User: The target is the M67 family metallopeptidase from Govania unica.

Target sequence: MTLSLSLSDRQQIAEAAQAAFPQECCGLLIGTDGRVNRVVAARNLRAEPDRFELDPALHLKIQRELRGTAERVIGHYHSHPNGHALPSQVDLAEAYDPGLVWVIAATDGQAVEIAAFEFDGTEFKALALTP

Starting nanobody, numbered sequentially: EVQLQASGGGFVQPGGSLRLSCAASGSTISRYSIGWFRQAPGKEREFVSAITSDGGGKSYYADSVKGRFTISRDNSKNTVYLQMNSLRAEDTATYYCAPLGFLLSNRGDGYWGQGTQVTVSS

Predicted starting complex, target first:
């Protein structure tokens, strides 16, 4: 299956990943099924380079703003300073809700690779990115 | 998998104190970053405090409660606490606890479970 993620949004995620290196960046994906309409950067509450915790005050604020609209928080993005654009064991342990989209930006501080996944309740399945 | 039960609410005069408990069952609370949230009648749910999951757990507070509330974790009792001091009428609300990862869920209001009522009045 596919995920529509604009080149502009991919660039924003890549810049956030580069700026946060060697720590993880994170943020919310706002849109509809299969389509990201915009991204919202969030403070990562964790300083460790191998995990993130998305700021809950921002998260609740965004959910309130979207209530009654056609848009939802459809997932989140975060970065992997280890350079691996695949869900980690920590990511799997934190995956609670089937159907959420996970966008992972892997970086070594210079190059950024972006991949997308959907959690099905047991495993992550890759999503092909389209503009 | 994890089930959280908030308790310890009650009636208290302004300036008083209460300690809320968030007890976990079905899993070990140390695996989760836990947040406290509250909702007063006619108002939207708001963030109060959070503690991250690692053994050194870092604590976070909304500006409105900084210096008055303290979040802590006791893994041996599988419980997170919210110590609320110097309570004000504005703190009156139903308080909820939840793992922070659950905020990403689209499951709706039932996901929050039952809360515990805190009423601050003279």
């Amino acid at each position: 299956m596919t995920l529509s993620l604009s080149l502009s949004d991919r660039q924003q995620i890549a810049e956030a990943a580069q700026a946060a290196f060697p720590q993880e960046c994170c943020g919310l994906l706002i849109g509809t099924d299969g389509r990201v309409n915009r991204v919202v950067a969030a403070r990562n509450l964790r300083a460790e380079p191998d995990r993130f915790e998305l700021d809950p005050a921002l998260h609740l604020k965004i959910q309130r703003e979207l209530r009654g609209t056609a848009e939802r928080v459809i997932g989140h993005y975060h970065s992997h300073p280890n350079g691996h654009a695949l869900p980690s064991q920590v990511d799997l342990a934190e995956a609670y809700d089937p159907g959420l989209v996970w966008v992972i930006a892997a970086t070594d501080g210079q190059a950024v690779e972006i991949a997308a996944f959907e959690f099905d309740g047991t495993e992550f399945k890759a999503l092909a990115l389209t503009p | 998998e994890v089930q959280l039960q908030a308790s310890g609410g009650g009636f208290v005069q302004p300036g008083g104190s209460l300690r809320l408990s968030c007890a976990a069952s079905g899993s070990t609370i140390s695996r989760y970053s836990i947040g406290w949230f509250r909702q007063a009648p006619g108002k939207e749910r708001e963030f109060v405090s959070a503690i991250t999951s690692d053994g050194g757990g870092k604590s976070y507070y909304a500006d409105s409660v900084k210096g008055r509330f303290t979040i802590s974790r006791d893994n041996s009792k599988n419980t997170v606490y919210l110590q609320m001091n110097s309570l004000r009428a504005e703190d009156t609300a139903t308080y909820y606890c939840a793992p922070l990862g659950f905020l990403l869920s689209n499951r709706g209001d039932g996901y929050w479970g039952q809360g515990t009522q805190v009423t601050v009045s003279s």

All structures and outcomes here are computed, not measured.

What does Y32->F + G101->L + F102->M + L104->I do to the binder?

Model: Predicted affinity falls. In CDR3, I104 adds contacts with target V73, G75 and L100, L101 reaches target E94, and M102 stays against target Y96. However, CDR1 position 32 loses its packing on Y96, and binder L100 leaves target E53. These losses may outweigh the gains.

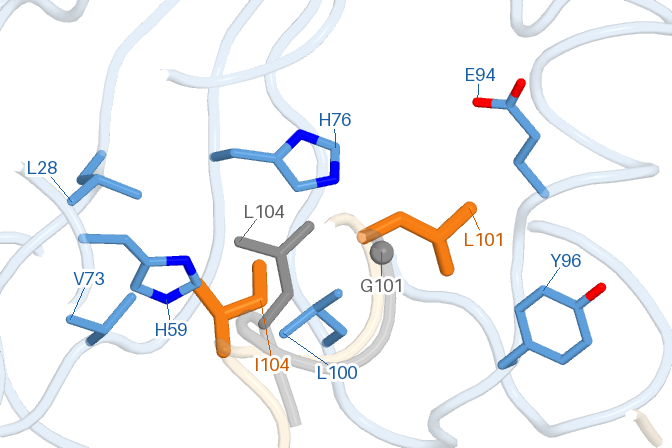
L104->I and G101->L near target H59, H76 and E94, with old side chains gray, new ones orange and target residues blue. Throughout, dashed lines are the polar contacts of just the one model drawn; a bond that most other predictions lack is treated as absent in the text.

User: And L100->Y + G101->V + F102->W?

Model: Computed binding goes down sharply, and no reliable pose emerges. Binder L100 normally rests against target E53 and P56. Enlarging three consecutive CDR3 residues may crowd that spot.

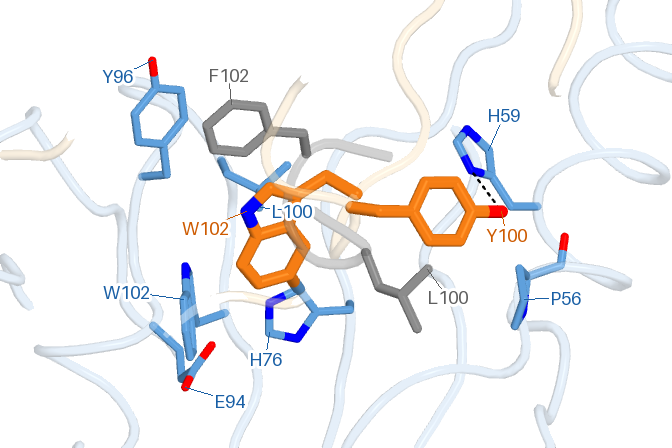
L100->Y and F102->W with target P56, H59 and Y96.

User: What about S33->D + T52->N + L100->F?

Model: It ranks far lower, with an uncertain placement on the target. In the current lead, binder S33 hydrogen-bonds to target E53, and T52 in CDR2 packs against target R46. Aspartate at 33 would face another negative charge, a plausible penalty that cannot be separated from the other replacements.

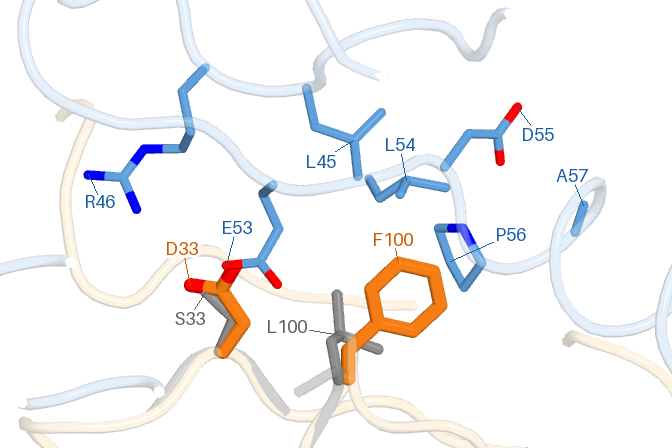
L100->F and S33->D laid onto the earlier pose, near target E53 and P56.

User: How does T52->V + L103->E + R107->N compare?

Model: Predicted affinity is about unchanged, so the current lead stays. V52 still meets target R46. E103 keeps the packing on target P56 and H59 and the backbone hydrogen bond to Q63, losing the one to H59 but adding contact with L60. N107 gives up arginine's salt bridge to target D97, and binder F102 leaves target Y96. That salt bridge may be dispensable.

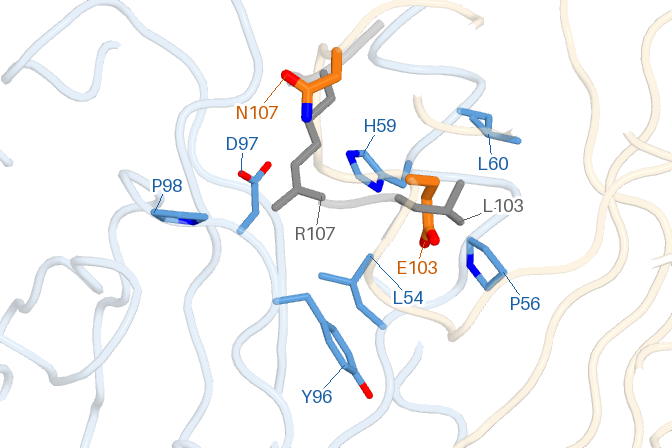
L103->E and R107->N with target P56, H59, L60 and D97.

User: What happens with Y32->P + S33->N + S53->N?

Model: Predicted affinity decreases. N33 hydrogen-bonds to both target E53 and R46, but N53 only grazes R46, where serine made a hydrogen bond. P32 loses the contact with target Y96. The extra bond at 33 apparently cannot compensate.

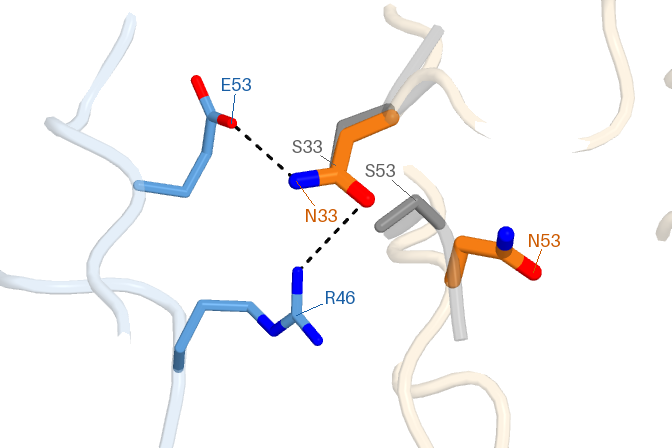
S33->N and S53->N beside target R46 and E53.

User: And S33->N + L103->M + L104->S + S105->H?

Model: Computed binding goes down steeply, leaving no trustworthy pose to inspect. In the current lead, binder L103 and L104 cover target P56, H59 and H76. A small, polar serine at 104 would remove some of that cover, which could contribute.

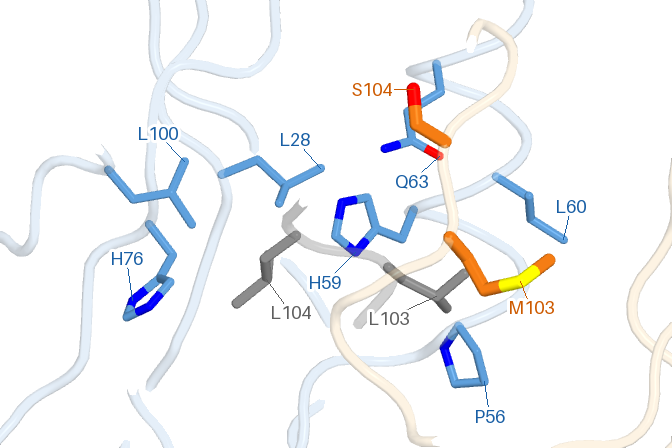
L103->M and L104->S laid onto the earlier pose, near target P56, H59 and H76.

User: What does S105->M do alone?

Model: Predicted affinity rises, and this candidate becomes the current lead. Serine at this CDR3 position hydrogen-bonds to target D97, whereas methionine only brushes it. The gain belongs to this one replacement, although the contacts do not explain it.

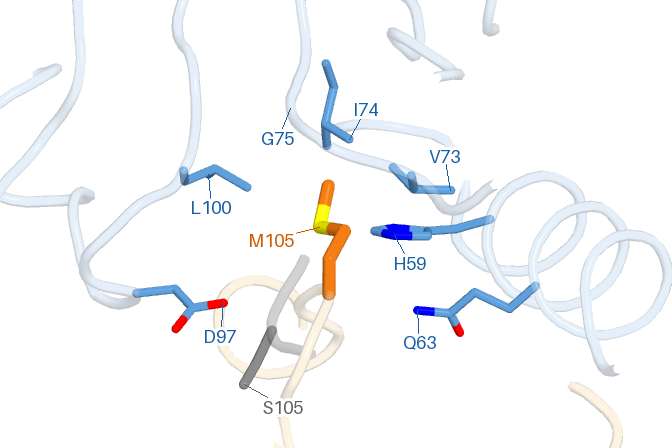
S105->M with target H59, Q63 and D97.

User: And M105->F?

Model: It ranks about level, so methionine stays. The ring packs against target H59, while binder L103 loses a contact it has with target L60 in the current lead. Either large nonpolar side chain seems acceptable at 105.

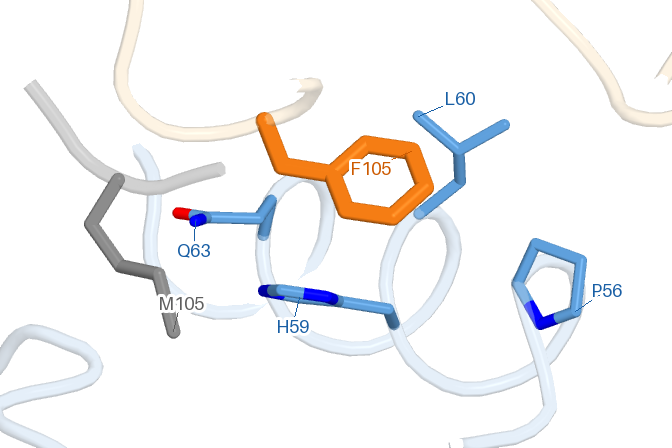
M105->F near target H59 and L60, with the old binder laid onto the new pose.

User: How about L100->H + L103->K + R107->F?

Model: Predicted affinity is much lower. The binder shifts, and neither H100 nor K103 keeps a steady hold on the target. F107 now lies against target H59, L60 and Q63, but binder S33 loses its packing on target E53, and binder S53 its bond to target R46. The two leucines probably help seat the loop.

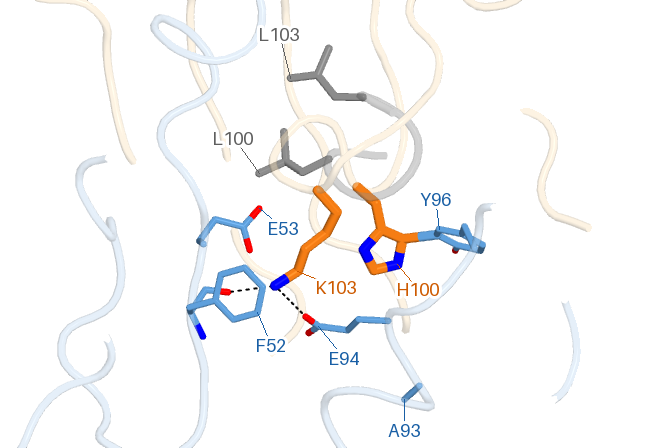
L103->K and L100->H near target E53, E94 and Y96, with the old binder laid onto the new pose.

User: What of R31->M + S53->D + L100->P + G101->R?

Model: Predicted affinity falls a long way, and the complex cannot be modelled with confidence. Proline at binder position 100 restricts the backbone and may disrupt packing on target E53 and P56. The serine that bonds to target R46 is also gone, so the cause is unresolved.

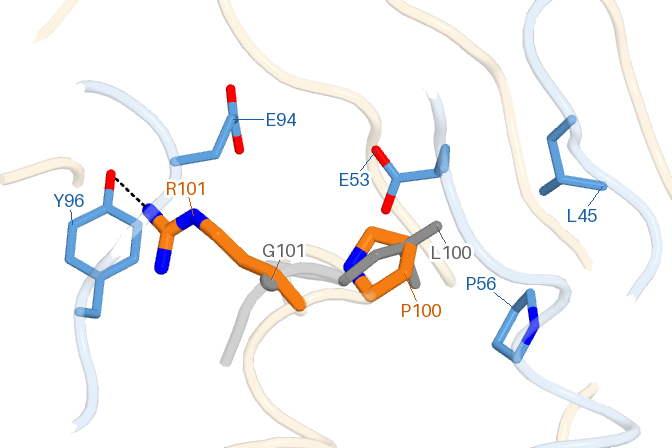
G101->R and L100->P with target E53, P56 and Y96.

User: And L100->R + G101->K + F102->V?

Model: This candidate ranks far lower and has no dependable pose. Positive charges near target E53 might look attractive, but binder L100 also packs on the nonpolar ring of target P56, which arginine may suit poorly. Valine also removes the aromatic ring that met target Y96.

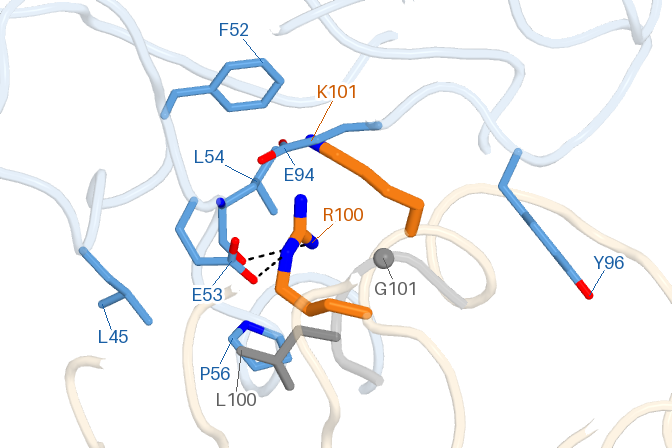
L100->R and G101->K with target E53, P56 and Y96.

User: What about L100->M + F102->L + L103->T?

Model: Computed binding goes down by a large margin. M100 still touches target E53 and P56, but the pose shifts. L102 moves from target Y96 to the patch around L28, H59 and H76, while T103 leaves target P56, H59 and L60 for D97 and L100. New contacts, including a salt bridge from binder R107 to target D97, do not appear to offset the rearrangement.

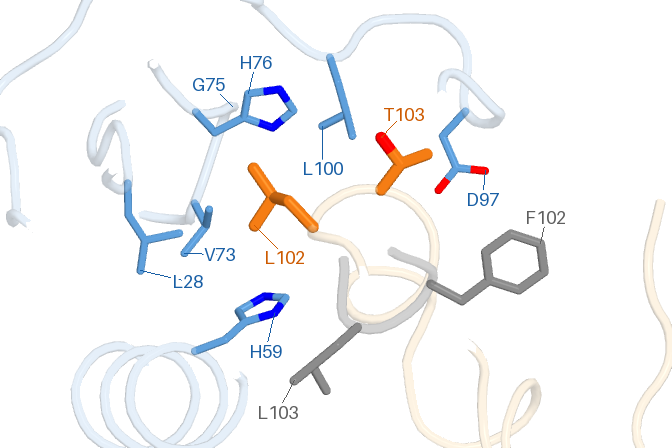
L103->T and F102->L near target H59, H76 and D97, with the old binder laid onto the new pose.

User: How does G101->R + L104->Y + R107->Y fare?

Model: Predicted affinity increases, making this the current lead. In the previous lead, binder L104 only skims target D97. Tyrosine instead packs against target L28, V73, H76 and L100, all on strands, and helical H59. R101 leans on target Y96, and Y107 finds no stable partner. A broad ring filling that largely nonpolar patch is a likely explanation, though it is not tested alone.

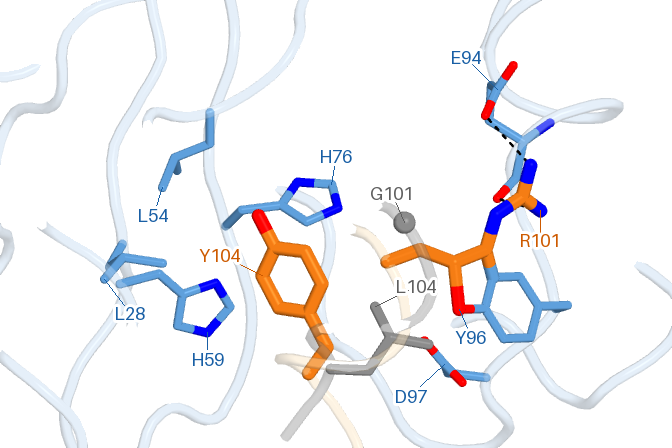
L104->Y and G101->R with target L28, H59, H76 and Y96.

User: And S53->G + L100->M + R101->T + L103->V?

Model: Predicted affinity is far lower, with no convincing pose. The shorter threonine and valine may fail to reach target Y96 and the helix carrying P56 and H59. Binder L100 changes too, so no single replacement can be blamed.

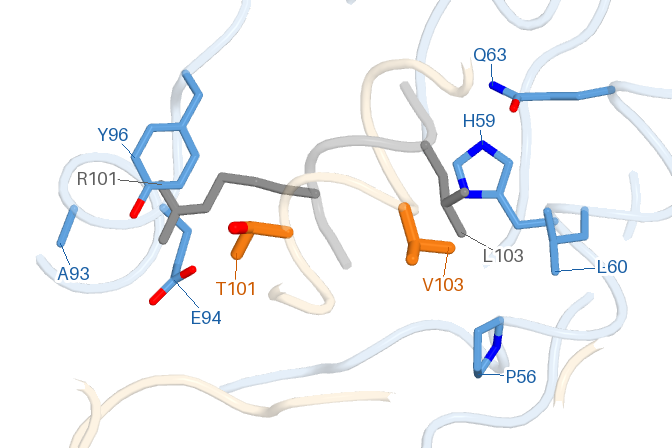
L103->V and R101->T with target P56, H59 and Y96.

User: What does M105->F + N106->G + G110->A give?

Model: It ranks lower. F105 packs on target D97 as methionine does, G106 lightly touches target Q63, and A110 makes no lasting contact. Binder Y104 loses target L28. Alanine might restrict the CDR3 backbone, but the contacts offer no clear cause.

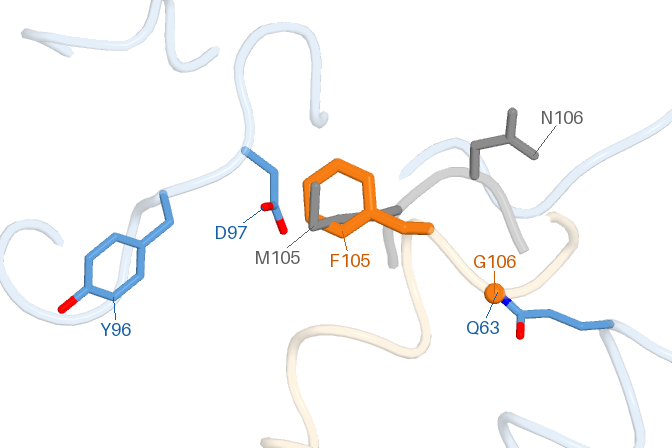
M105->F and N106->G with target Q63 and D97.

User: And R101->F + M105->F + N106->G + G108->N?

Model: Computed binding goes up, and this becomes the current lead. F101 takes over the packing on target Y96, F105 lies against target D97, and G106 grazes target Q63. N108 has no steady partner, but neighbouring Y107 now packs on target L60, R64 and R67, perhaps because the loop settles differently.

The previous candidate shares the replacements at 105 and 106 and the loss of contact with target L28. The difference therefore lies in F101, N108, keeping G110, or some combination.

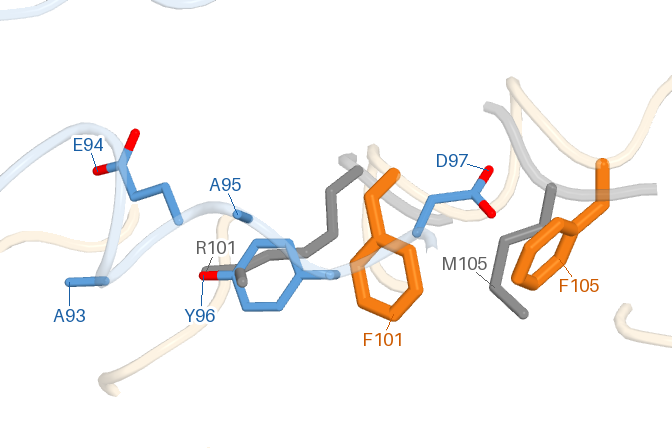
R101->F and M105->F with target Y96 and D97.

User: Which design is best overall?

Model: That candidate, whose predicted affinity is far higher than the starting nanobody's and whose modelled interface is confident. Relative to the start, it carries G101->F + L104->Y + S105->F + N106->G + R107->Y + G108->N, all in CDR3.

Final sequence: EVQLQASGGGFVQPGGSLRLSCAASGSTISRYSIGWFRQAPGKEREFVSAITSDGGGKSYYADSVKGRFTISRDNSKNTVYLQMNSLRAEDTATYYCAPLFFLYFGYNDGYWGQGTQVTVSS

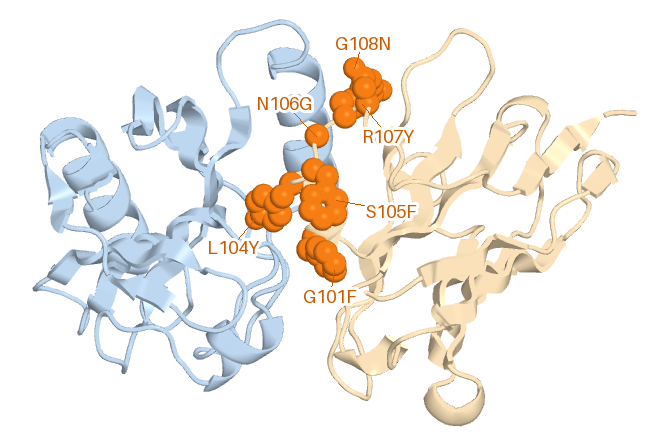
The final complex, with the target pale blue, the binder pale orange and side chains that differ from the start as orange spheres.

User: What does this target want from a binder?

Model: The predictions favor a CDR3 rich in nonpolar and aromatic side chains. Binder L100 sits on target E53 and P56, and L103 on target P56, H59 and L60, with a backbone bond to Q63. Tyrosine at 104 covers target H59, V73, H76 and L100, while tyrosine at 107 lies along L60, Q63, R64 and R67. Phenylalanine at 101 meets target Y96, and methionine or phenylalanine suits 105, near target D97.

Outside CDR3, they favor keeping binder Y32 against target Y96, S33 bonded to target E53, and T52 and acidic D54 against target R46. In the framework, F37 and F47 pack on the target's P56 to L60 stretch, Y60 meets target L45, and E44 forms a salt bridge with target R67.

Above all, they discourage replacing binder L100: every candidate that does so ranks far lower, although each carries other replacements too. With the same caveat, changes at 32, 33 and 53 fare poorly. Position 103 tolerates glutamate in one combination, but candidates with shorter side chains there rank far lower. Preserving the starting polar bonds to target D97 appears unnecessary, and added contacts that come with a displaced pose bring no predicted benefit.